Side-chain swaps in an antibody Fv against a DUF3168 domain-containing protein

This site on the DUF3168 domain-containing protein mixes charge with grease. Lysine, glutamate and arginine project from a largely helical surface among leucines and isoleucines, so a binder has to cover nonpolar patches without stranding charged groups away from water or a partner.

Target sequence: MIGAELQKAIFSALTADPALCDGRVYDNPPDDAQRLAATGAAWPYLAIGDDQVVDDGNTCSDGWEAFADIHVWSRALPRSKIEAKTLIAAVVERLSLLSTVDGFDVLVAALETSRTFRDPDGITEHGVVTMRFLLDPA

Starting Fv: VH: QVQLQESGPGLVKPSQTLSLTCSFSGFSFSASLTSVGWIRQPSGKGLEWLAHILSDDLKAYNPSLKSRLTISKDTSKNQVSLKITSVTAADTAVYFCAHRVFLAIGLEYWGQGTLVTVSS VL: DIQMTQSTSSLSASVGDRVTITCRASQSIDDMLNWYQQKPGKAVKLLIYYADRLESGVPSRFSGSGSGTDYTLTISSLQQEDFATYFCQQALILPRTFGQGTKLEIK

Co-folded model of the target and the binder:
Amino acid sequence: MIGAELQKAIFSALTADPALCDGRVYDNPPDDAQRLAATGAAWPYLAIGDDQVVDDGNTCSDGWEAFADIHVWSRALPRSKIEAKTLIAAVVERLSLLSTVDGFDVLVAALETSRTFRDPDGITEHGVVTMRFLLDPA
Amino acid sequence: QVQLQESGPGLVKPSQTLSLTCSFSGFSFSASLTSVGWIRQPSGKGLEWLAHILSDDLKAYNPSLKSRLTISKDTSKNQVSLKITSVTAADTAVYFCAHRVFLAIGLEYWGQGTLVTVSS
Amino acid sequence: DIQMTQSTSSLSASVGDRVTITCRASQSIDDMLNWYQQKPGKAVKLLIYYADRLESGVPSRFSGSGSGTDYTLTISSLQQEDFATYFCQQALILPRTFGQGTKLEIK
């Protein structure tokens, strides 16, 4: 399915060498202790949200429009927004250059929205990047 | 200390290929998200970003020129190169290379620039 | 593409004045905004990144502010060496884009 292939392509782009967040990129993030045990650190990490796929194959085309959320989770020391914003920029850059999804040509890969805000705990910075993709069958 | 220096031909004839080299010292292309990029400034005008290349060889180009641009790096020589094909008078500008360090989104270090004139 | 607009192309001010330079993005850039200083014959200098963060070695009289689409660079007490052209730049999306510049002239 196009959603699964897009999610794999996003994961591959975010974990390409050198991997963002030392490879702490998840579709279902484990808890802090599990991330620490597996990778040597619990922060920062990326979470790939569920995508929204809309059939854009109107009349003459089998194209698809998809939106994907990428969540940036950061606790920089000393506390600041720099790490989160740096990772947002890196996510946007890598995903804007995504050109291949297995079985599809990527016609558009572009930022839809980006927001950074502090979690209620006062120590966690949270970024949400929404990317828009237009995909045609290869 | 971080230093960047541009070198280029000075004068190029229309329809030829413009080749520019950025030589740098004081950093290596090993850190994640580190980049070197090219910016130009026509006389009396603003700055136009052209391209950049990251440590992982990820390349990005200004879409208004993308078919004419090629960026590459040679990490053994500490150099980044830019080629612009099929030049016209509109490509006459001062060309800068600049370096982005990992933790900032800004271009912290710039070269002095090199003037390239496209003229018959 | 995100267009960056600096509505004022030239300003004149005296040493000691407070100067404000504005920059507007055509869409929200989430504080991914840099300010640069350009002087003839010198390398371009990064002043401010992430809208309000002062780059190392930049005098504290420089400050940045703003959010969303509207950003400002402020020089609290203008010095003789601050004669230059100032550019804003967005770094959220590709292509990276600059404002057209504001030339600051000392009276």
């Amino acid at each position: 399915m196009i959603g699964a292939e897009l999610q794999k392509a996003i994961f591959s782009a975010l974990t390409a060498d050198p991997a963002l967040c030392d490879g702490r990129v998840y579709d279902n993030p484990p808890d802090d202790a599990q991330r620490l045990a597996a990778t040597g650190a619990a922060w920062p990490y990326l979470a790939i949200g569920d995508d929204q796929v809309v059939d854009d194959g109107n009349t003459c085309s089998d194209g698809w429009e998809a939106f994907a959320d990428i969540h940036v989770w950061s606790r920089a020391l000393p506390r600041s927004k720099i790490e989160a914003k740096t990772l947002i920029a890196a996510v946007v850059e890598r995903l804007s250059l995504l050109s291949t999804v297995d079985g599809f040509d990527v016609l558009v890969a572009a930022l839809e929205t980006s927001r950074t805000f502090r979690d209620p705990d006062g120590i966690t910075e949270h970024g949400v990047v929404t990317m828009r993709f237009l995909l045609d069958p290869a | 200390q971080v230093q960047l220096q541009e070198s280029g031909p000075g004068l190029v004839k229309p329809s030829q290929t413009l080749s520019l080299t950025c030589s740098f010292s004081g950093f290596s292309f090993s850190a994640s998200l580190t980049s070197v990029g090219w910016i130009r400034q026509p006389s009396g005008k603003g700055l136009e970003w052209l391209a950049h290349i990251l440590s992982d060889d990820l390349k990005a180009y200004n879409p208004s020129l993308k078919s004419r641009l090629t960026i590459s790096k040679d990490t053994s020589k500490n150099q980044v190169s830019l080629k612009i094909t099929s030049v016209t008078a509109a490509d006459t500008a001062v060309y800068f290379c600049a370096h982005r360090v990992f933790l900032a989104i800004g271009l912290e270090y710039w070269g002095q620039g090199t003037l390239v004139t496209v003229s018959s | 593409d995100i267009q960056m607009t600096q509505s004022t192309s030239s300003l004149s001010a005296s040493v000691g004045d407070r100067v404000t330079i504005t920059c507007r993005a055509s869409q929200s850039i989430d504080d991914m905004l840099n300010w640069y200083q350009q002087k003839p014959g010198k390398a371009v200098k990064l002043l401010i990144y992430y809208a309000d963060r002062l780059e190392s070695g930049v005098p504290s009289r420089f400050s940045g502010s703003g959010s969303g689409t509207d950003y400002t660079l402020t020089i609290s007490s203008l010095q003789q060496e601050d004669f230059a052209t100032y550019f804003c730049q967005q770094a959220l999306i590709l292509p990276r884009t600059f404002g057209q510049g504001t030339k600051l002239e000392i009276k």

All structures and outcomes below were predicted by computation, and none was checked in the laboratory. Residues are numbered sequentially along each chain, without an antibody numbering scheme. Each round was compared with the parent sequence, meaning the best design up to that point.

1. Heavy-chain L58D ranked far worse than the starting design. The CDR-H2 leucine had rested against target L97, and with aspartate there the complex could not be modelled reliably. A short, charged side chain was probably a poor partner for that nonpolar neighbor, and the leucine stayed.

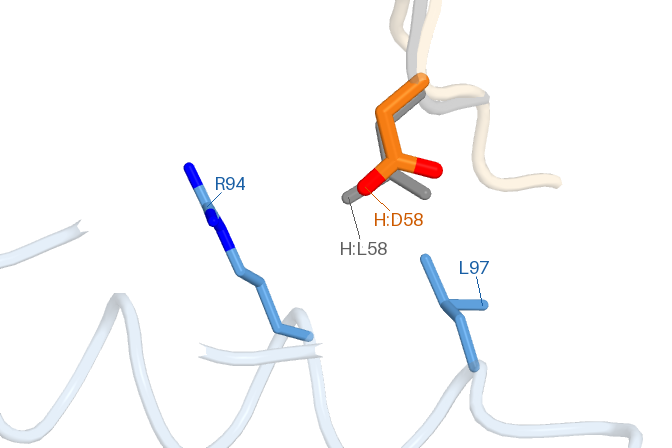
Heavy-chain L58D laid onto the parent pose, with the old side chain in gray, the new one in orange and target R94 and L97 in blue. In every panel, a dashed line is a polar contact in that particular model; the description keeps to bonds found in a majority of the models.

2. Light-chain M32Y came out ahead in the prediction. In CDR-L1, methionine had lain against target K85 and I88, whereas tyrosine lay against K85 and A89 and hydrogen-bonded to the K85 backbone. Combining a flat packing surface with a hydroxyl apparently outweighed two losses elsewhere: the backbone hydrogen bond from heavy-chain L103 to target T86, and the packing of light-chain D31 against target K85. This variant became the parent sequence.

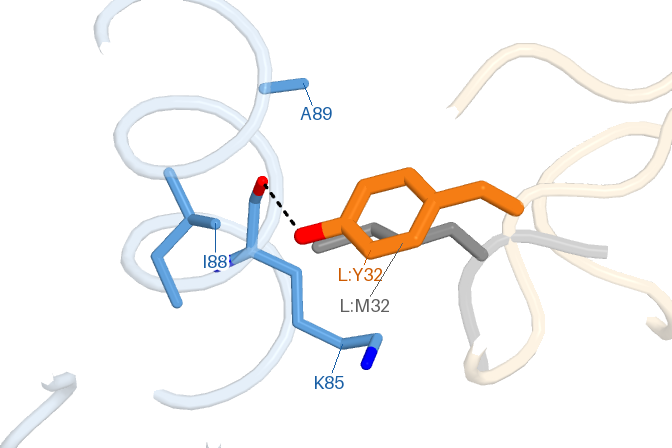
Light-chain M32Y beside target K85, I88 and A89.

3. Light-chain Y32W was computed to be strongly unfavorable. Tyrosine's contacts with target K85 and A89 gave way to a complex with no dependable arrangement. Tryptophan is bulkier and lacks the hydroxyl, which suggests that an aromatic ring alone was not enough here. Tyrosine was retained.

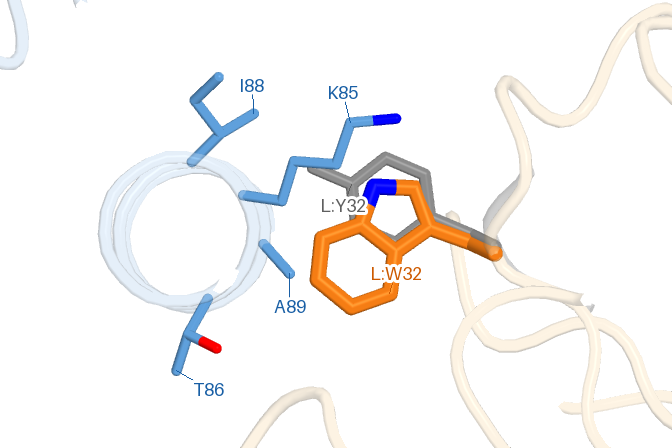
Light-chain Y32W with target K85, T86, I88 and A89.

4. Light-chain D30Y fell far behind the parent sequence and was dropped. This CDR-L1 aspartate had formed a salt bridge with target K85 and also hydrogen-bonded to it through its own backbone. The variant could not be placed on the target with confidence, possibly because a large neutral ring had replaced the lysine's charge partner.

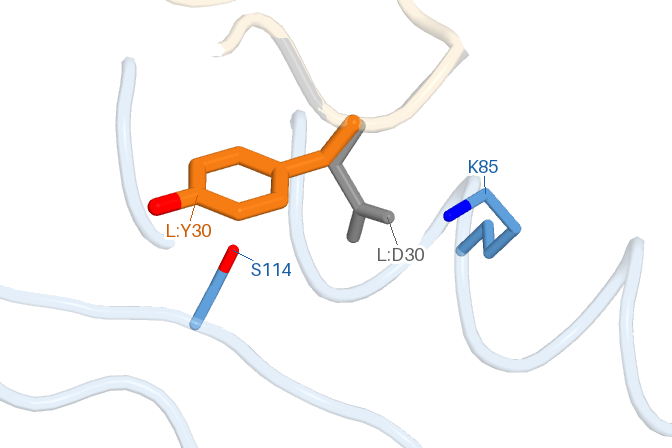
Light-chain D30Y laid onto the parent pose near target K85 and S114.

5. Heavy-chain L103Q and light-chain I93L together ranked worse. In CDR-H3, leucine had only grazed target T86, while glutamine hydrogen-bonded to it through the binder's backbone. In CDR-L3, both isoleucine and leucine sat against target L111. These contacts did not explain the decline or show which swap caused it, and neither was kept.

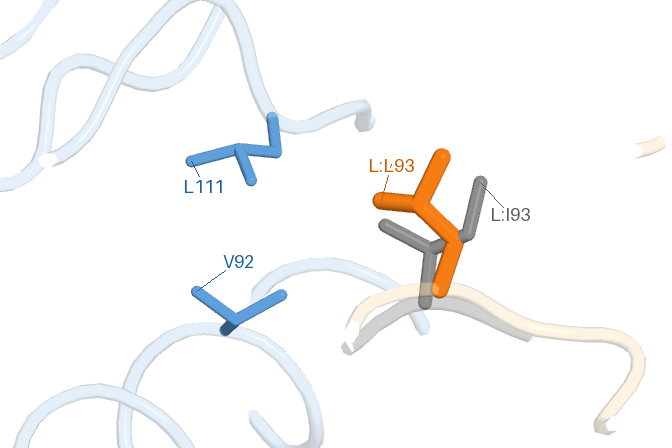
Light-chain I93L next to target V92 and L111.

6. Pairing heavy-chain S30G with light-chain Y50H left the ranking about level. Glycine gave up the CDR-H1 serine's faint contact with target P18. In CDR-L2, histidine preserved tyrosine's packing against target I82 and its hydrogen bond to T86, while leaning on K85 in place of T86. A smaller polar ring seemed able to do similar work, but the parent sequence was unchanged.

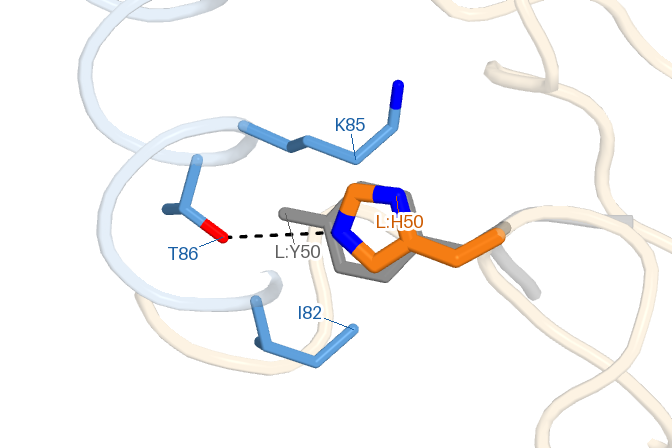
Light-chain Y50H among target I82, K85 and T86.

7. Heavy-chain S30K combined with heavy-chain L58D was expected to hurt badly. Serine had just brushed target P18, and leucine had lain against target R94 and L97; the double variant had no trustworthy placement. Since L58D alone had done similar damage in round 1, it could account for the result, leaving the lysine's effect unknown. Both swaps were discarded.

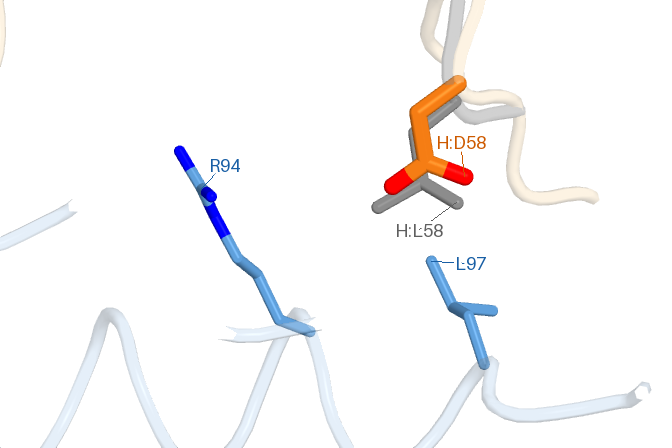
Heavy-chain L58D superimposed on the parent pose, with target R94 and L97.

8. Heavy-chain V36I made essentially no difference to the prediction and was not carried forward. Neither side chain at this CDR-H1 position made lasting contact with the target, so the extra methylene was presumably accommodated away from the interface.

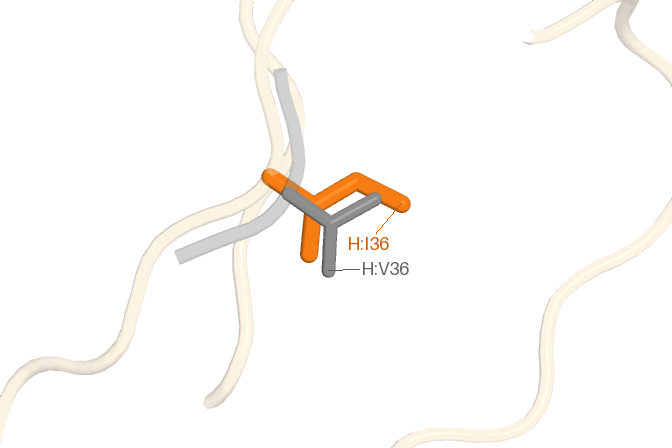
Heavy-chain V36I, with no target residue near enough to draw.

9. Heavy-chain F102Y ranked better and entered the parent sequence. The CDR-H3 phenylalanine had made no consistent target contact, and tyrosine only skimmed target T86. So slight a contact hardly explained the gain, although the hydroxyl may have suited the loop's own surroundings.

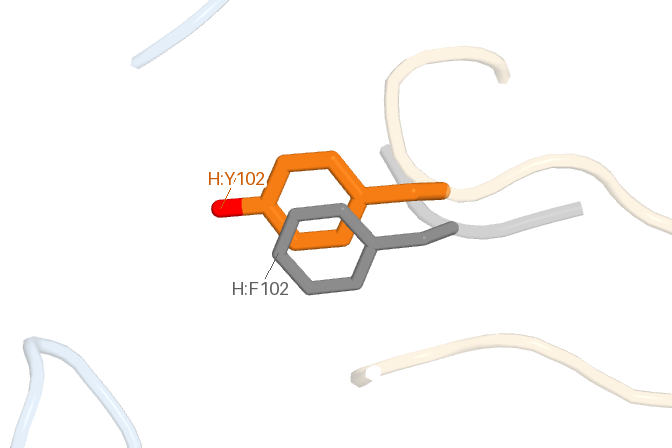
Heavy-chain F102Y, with no target residue within drawing range.

10. Light-chain L92V came out far behind in the prediction. The CDR-L3 leucine had nestled against target L111, whereas valine scarcely reached target L111 and V92. Valine is also nonpolar but is one carbon shorter and branches closer to the backbone, so reach probably mattered here. Leucine remained.

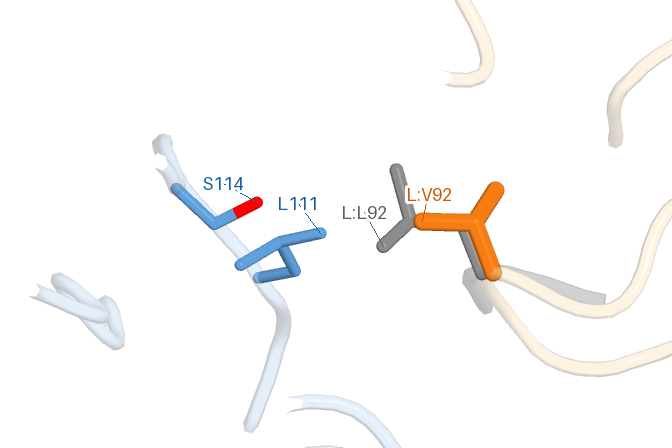
Light-chain L92V facing target L111 and S114.

11. Heavy-chain L54I with light-chain Y32Q was computed to be unfavorable. The CDR-H2 side chain shifted its packing from target E93 to P18. Glutamine kept the hydrogen bond to the target K85 backbone but lost the ring's packing against K85, I88 and A89, while light-chain D31 gained a salt bridge to target K85. The lost packing was a plausible cause, though the two swaps were not separated. Neither was adopted.

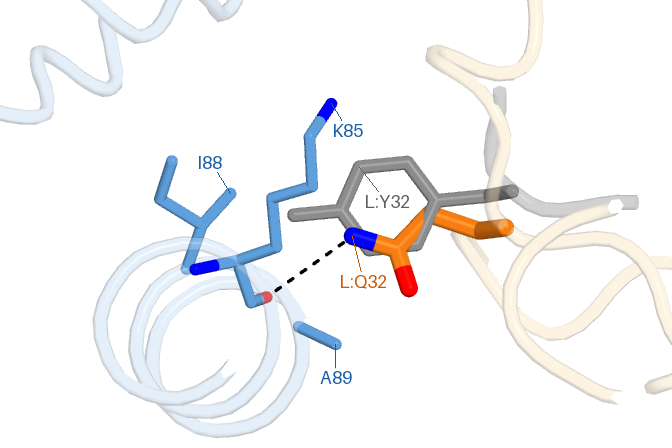
Light-chain Y32Q alongside target K85, I88 and A89.

12. Heavy-chain L58V plus light-chain Y32R ranked much worse and was set aside. The Fv was modelled in a different pose. Valine met target A37 and G40 instead of R94 and L97, and arginine left the K85 patch to lie against target F11 and Y26 and hydrogen-bond to the V25 backbone. These contacts more likely reflected loss of the original fit than a useful second site.

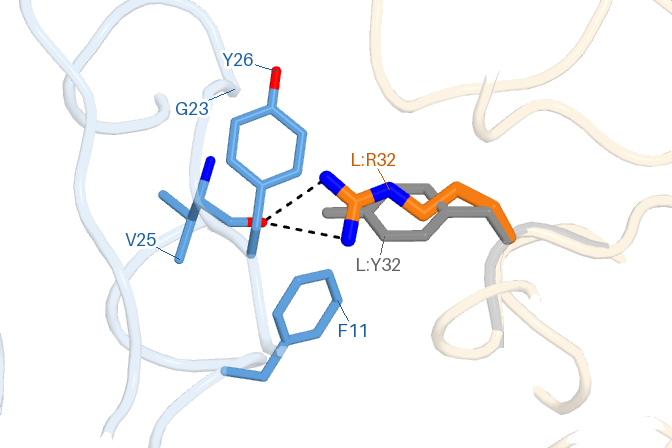
Light-chain Y32R, with the parent binder laid onto the new pose near target F11, G23, V25 and Y26.

13. Light-chain Y32K was expected to hurt severely, so tyrosine again stayed. No convincing complex emerged to replace the ring's packing and its hydrogen bond to the target backbone. A flexible lysine offers no flat face, and its positive charge may have been unwelcome beside target K85.

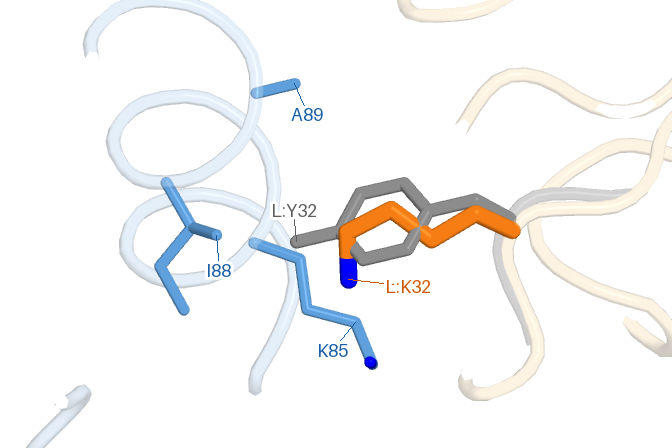
Light-chain Y32K laid onto the parent pose by target K85, I88 and A89.

14. Light-chain R53W came out behind and was not kept. Both arginine and tryptophan at this CDR-L2 position rested on target I82, so the contacts left the decline unexplained. The larger nonpolar surface brought no predicted benefit.

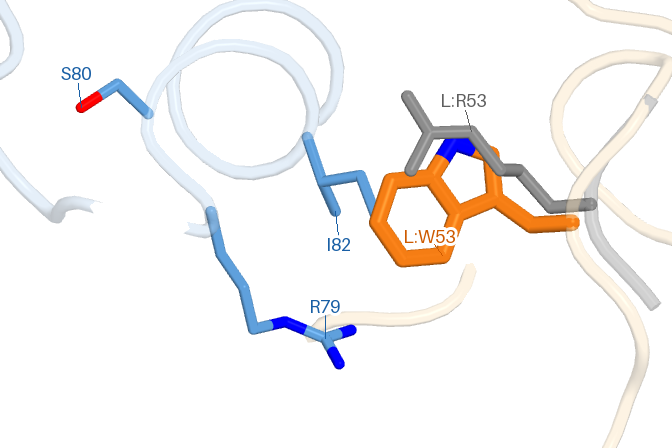
Light-chain R53W near target R79, S80 and I82.

15. Heavy-chain A104P together with light-chain R96Y was computed to be favorable, and both were kept. In CDR-H3, proline lightly touched target T86, where alanine had made no regular contact. In CDR-L3, arginine's salt bridge to target E93 became a hydrogen bond from tyrosine. Heavy-chain S55 also gained a hydrogen bond to the target D17 backbone, while heavy-chain L58 lost its packing against target L97. Proline may have stiffened its loop, and heavy-chain R100 may have been charge partner enough for target E93, but neither swap could be credited alone.

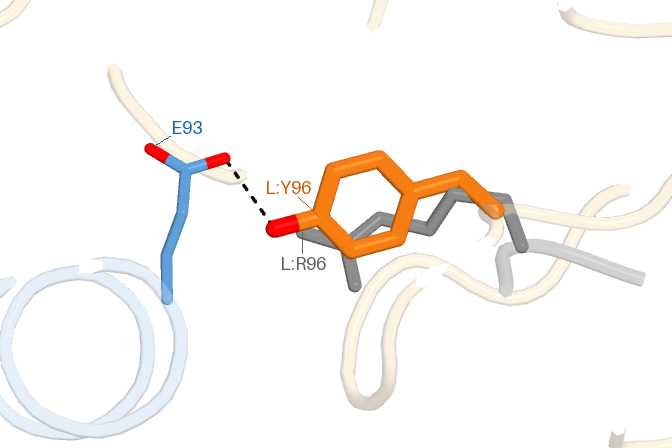
Light-chain R96Y with target E93.

The best design overall carried light-chain M32Y and R96Y with heavy-chain F102Y and A104P. It ranked far better than the start, and its interface was predicted with confidence.

Final Fv: VH: QVQLQESGPGLVKPSQTLSLTCSFSGFSFSASLTSVGWIRQPSGKGLEWLAHILSDDLKAYNPSLKSRLTISKDTSKNQVSLKITSVTAADTAVYFCAHRVYLPIGLEYWGQGTLVTVSS VL: DIQMTQSTSSLSASVGDRVTITCRASQSIDDYLNWYQQKPGKAVKLLIYYADRLESGVPSRFSGSGSGTDYTLTISSLQQEDFATYFCQQALILPYTFGQGTKLEIK

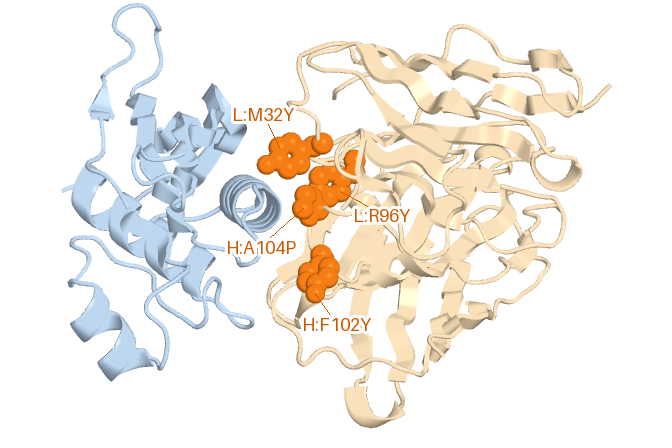
The whole final complex, with the target in pale blue, the binder in pale orange and the side chains that differ from the start as orange spheres.

Around target K85, the predictions favored polar rings that both pack and hydrogen-bond. Tyrosine was the best residue tried at light-chain 32, and light-chain Y50 covered target I82 and bonded to T86, with histidine tolerated in a paired swap. Nearby, aspartate was preferred to tyrosine at light-chain 30, although only its backbone hydrogen bond persisted in the final model. Target E93 was best served by a salt bridge from heavy-chain R100 and hydrogen bonds from heavy-chain H52 and light-chain Y96, the last introduced together with heavy-chain P104. Tyrosine was also favored at heavy-chain 102, on the fringe of the interface.

On the nonpolar patches, the predictions favored aliphatic side chains with enough reach, especially leucine at light-chain 92 against target L111 and at heavy-chain 58 near target R94 and L97. Light-chain I93 and L94 and heavy-chain L33, L54 and A60 completed that cover. The swaps to avoid were aspartate at heavy-chain 58, the shorter valine at light-chain 92, bulky aromatics at light-chain 30 or 53, and tryptophan or a positive charge at light-chain 32.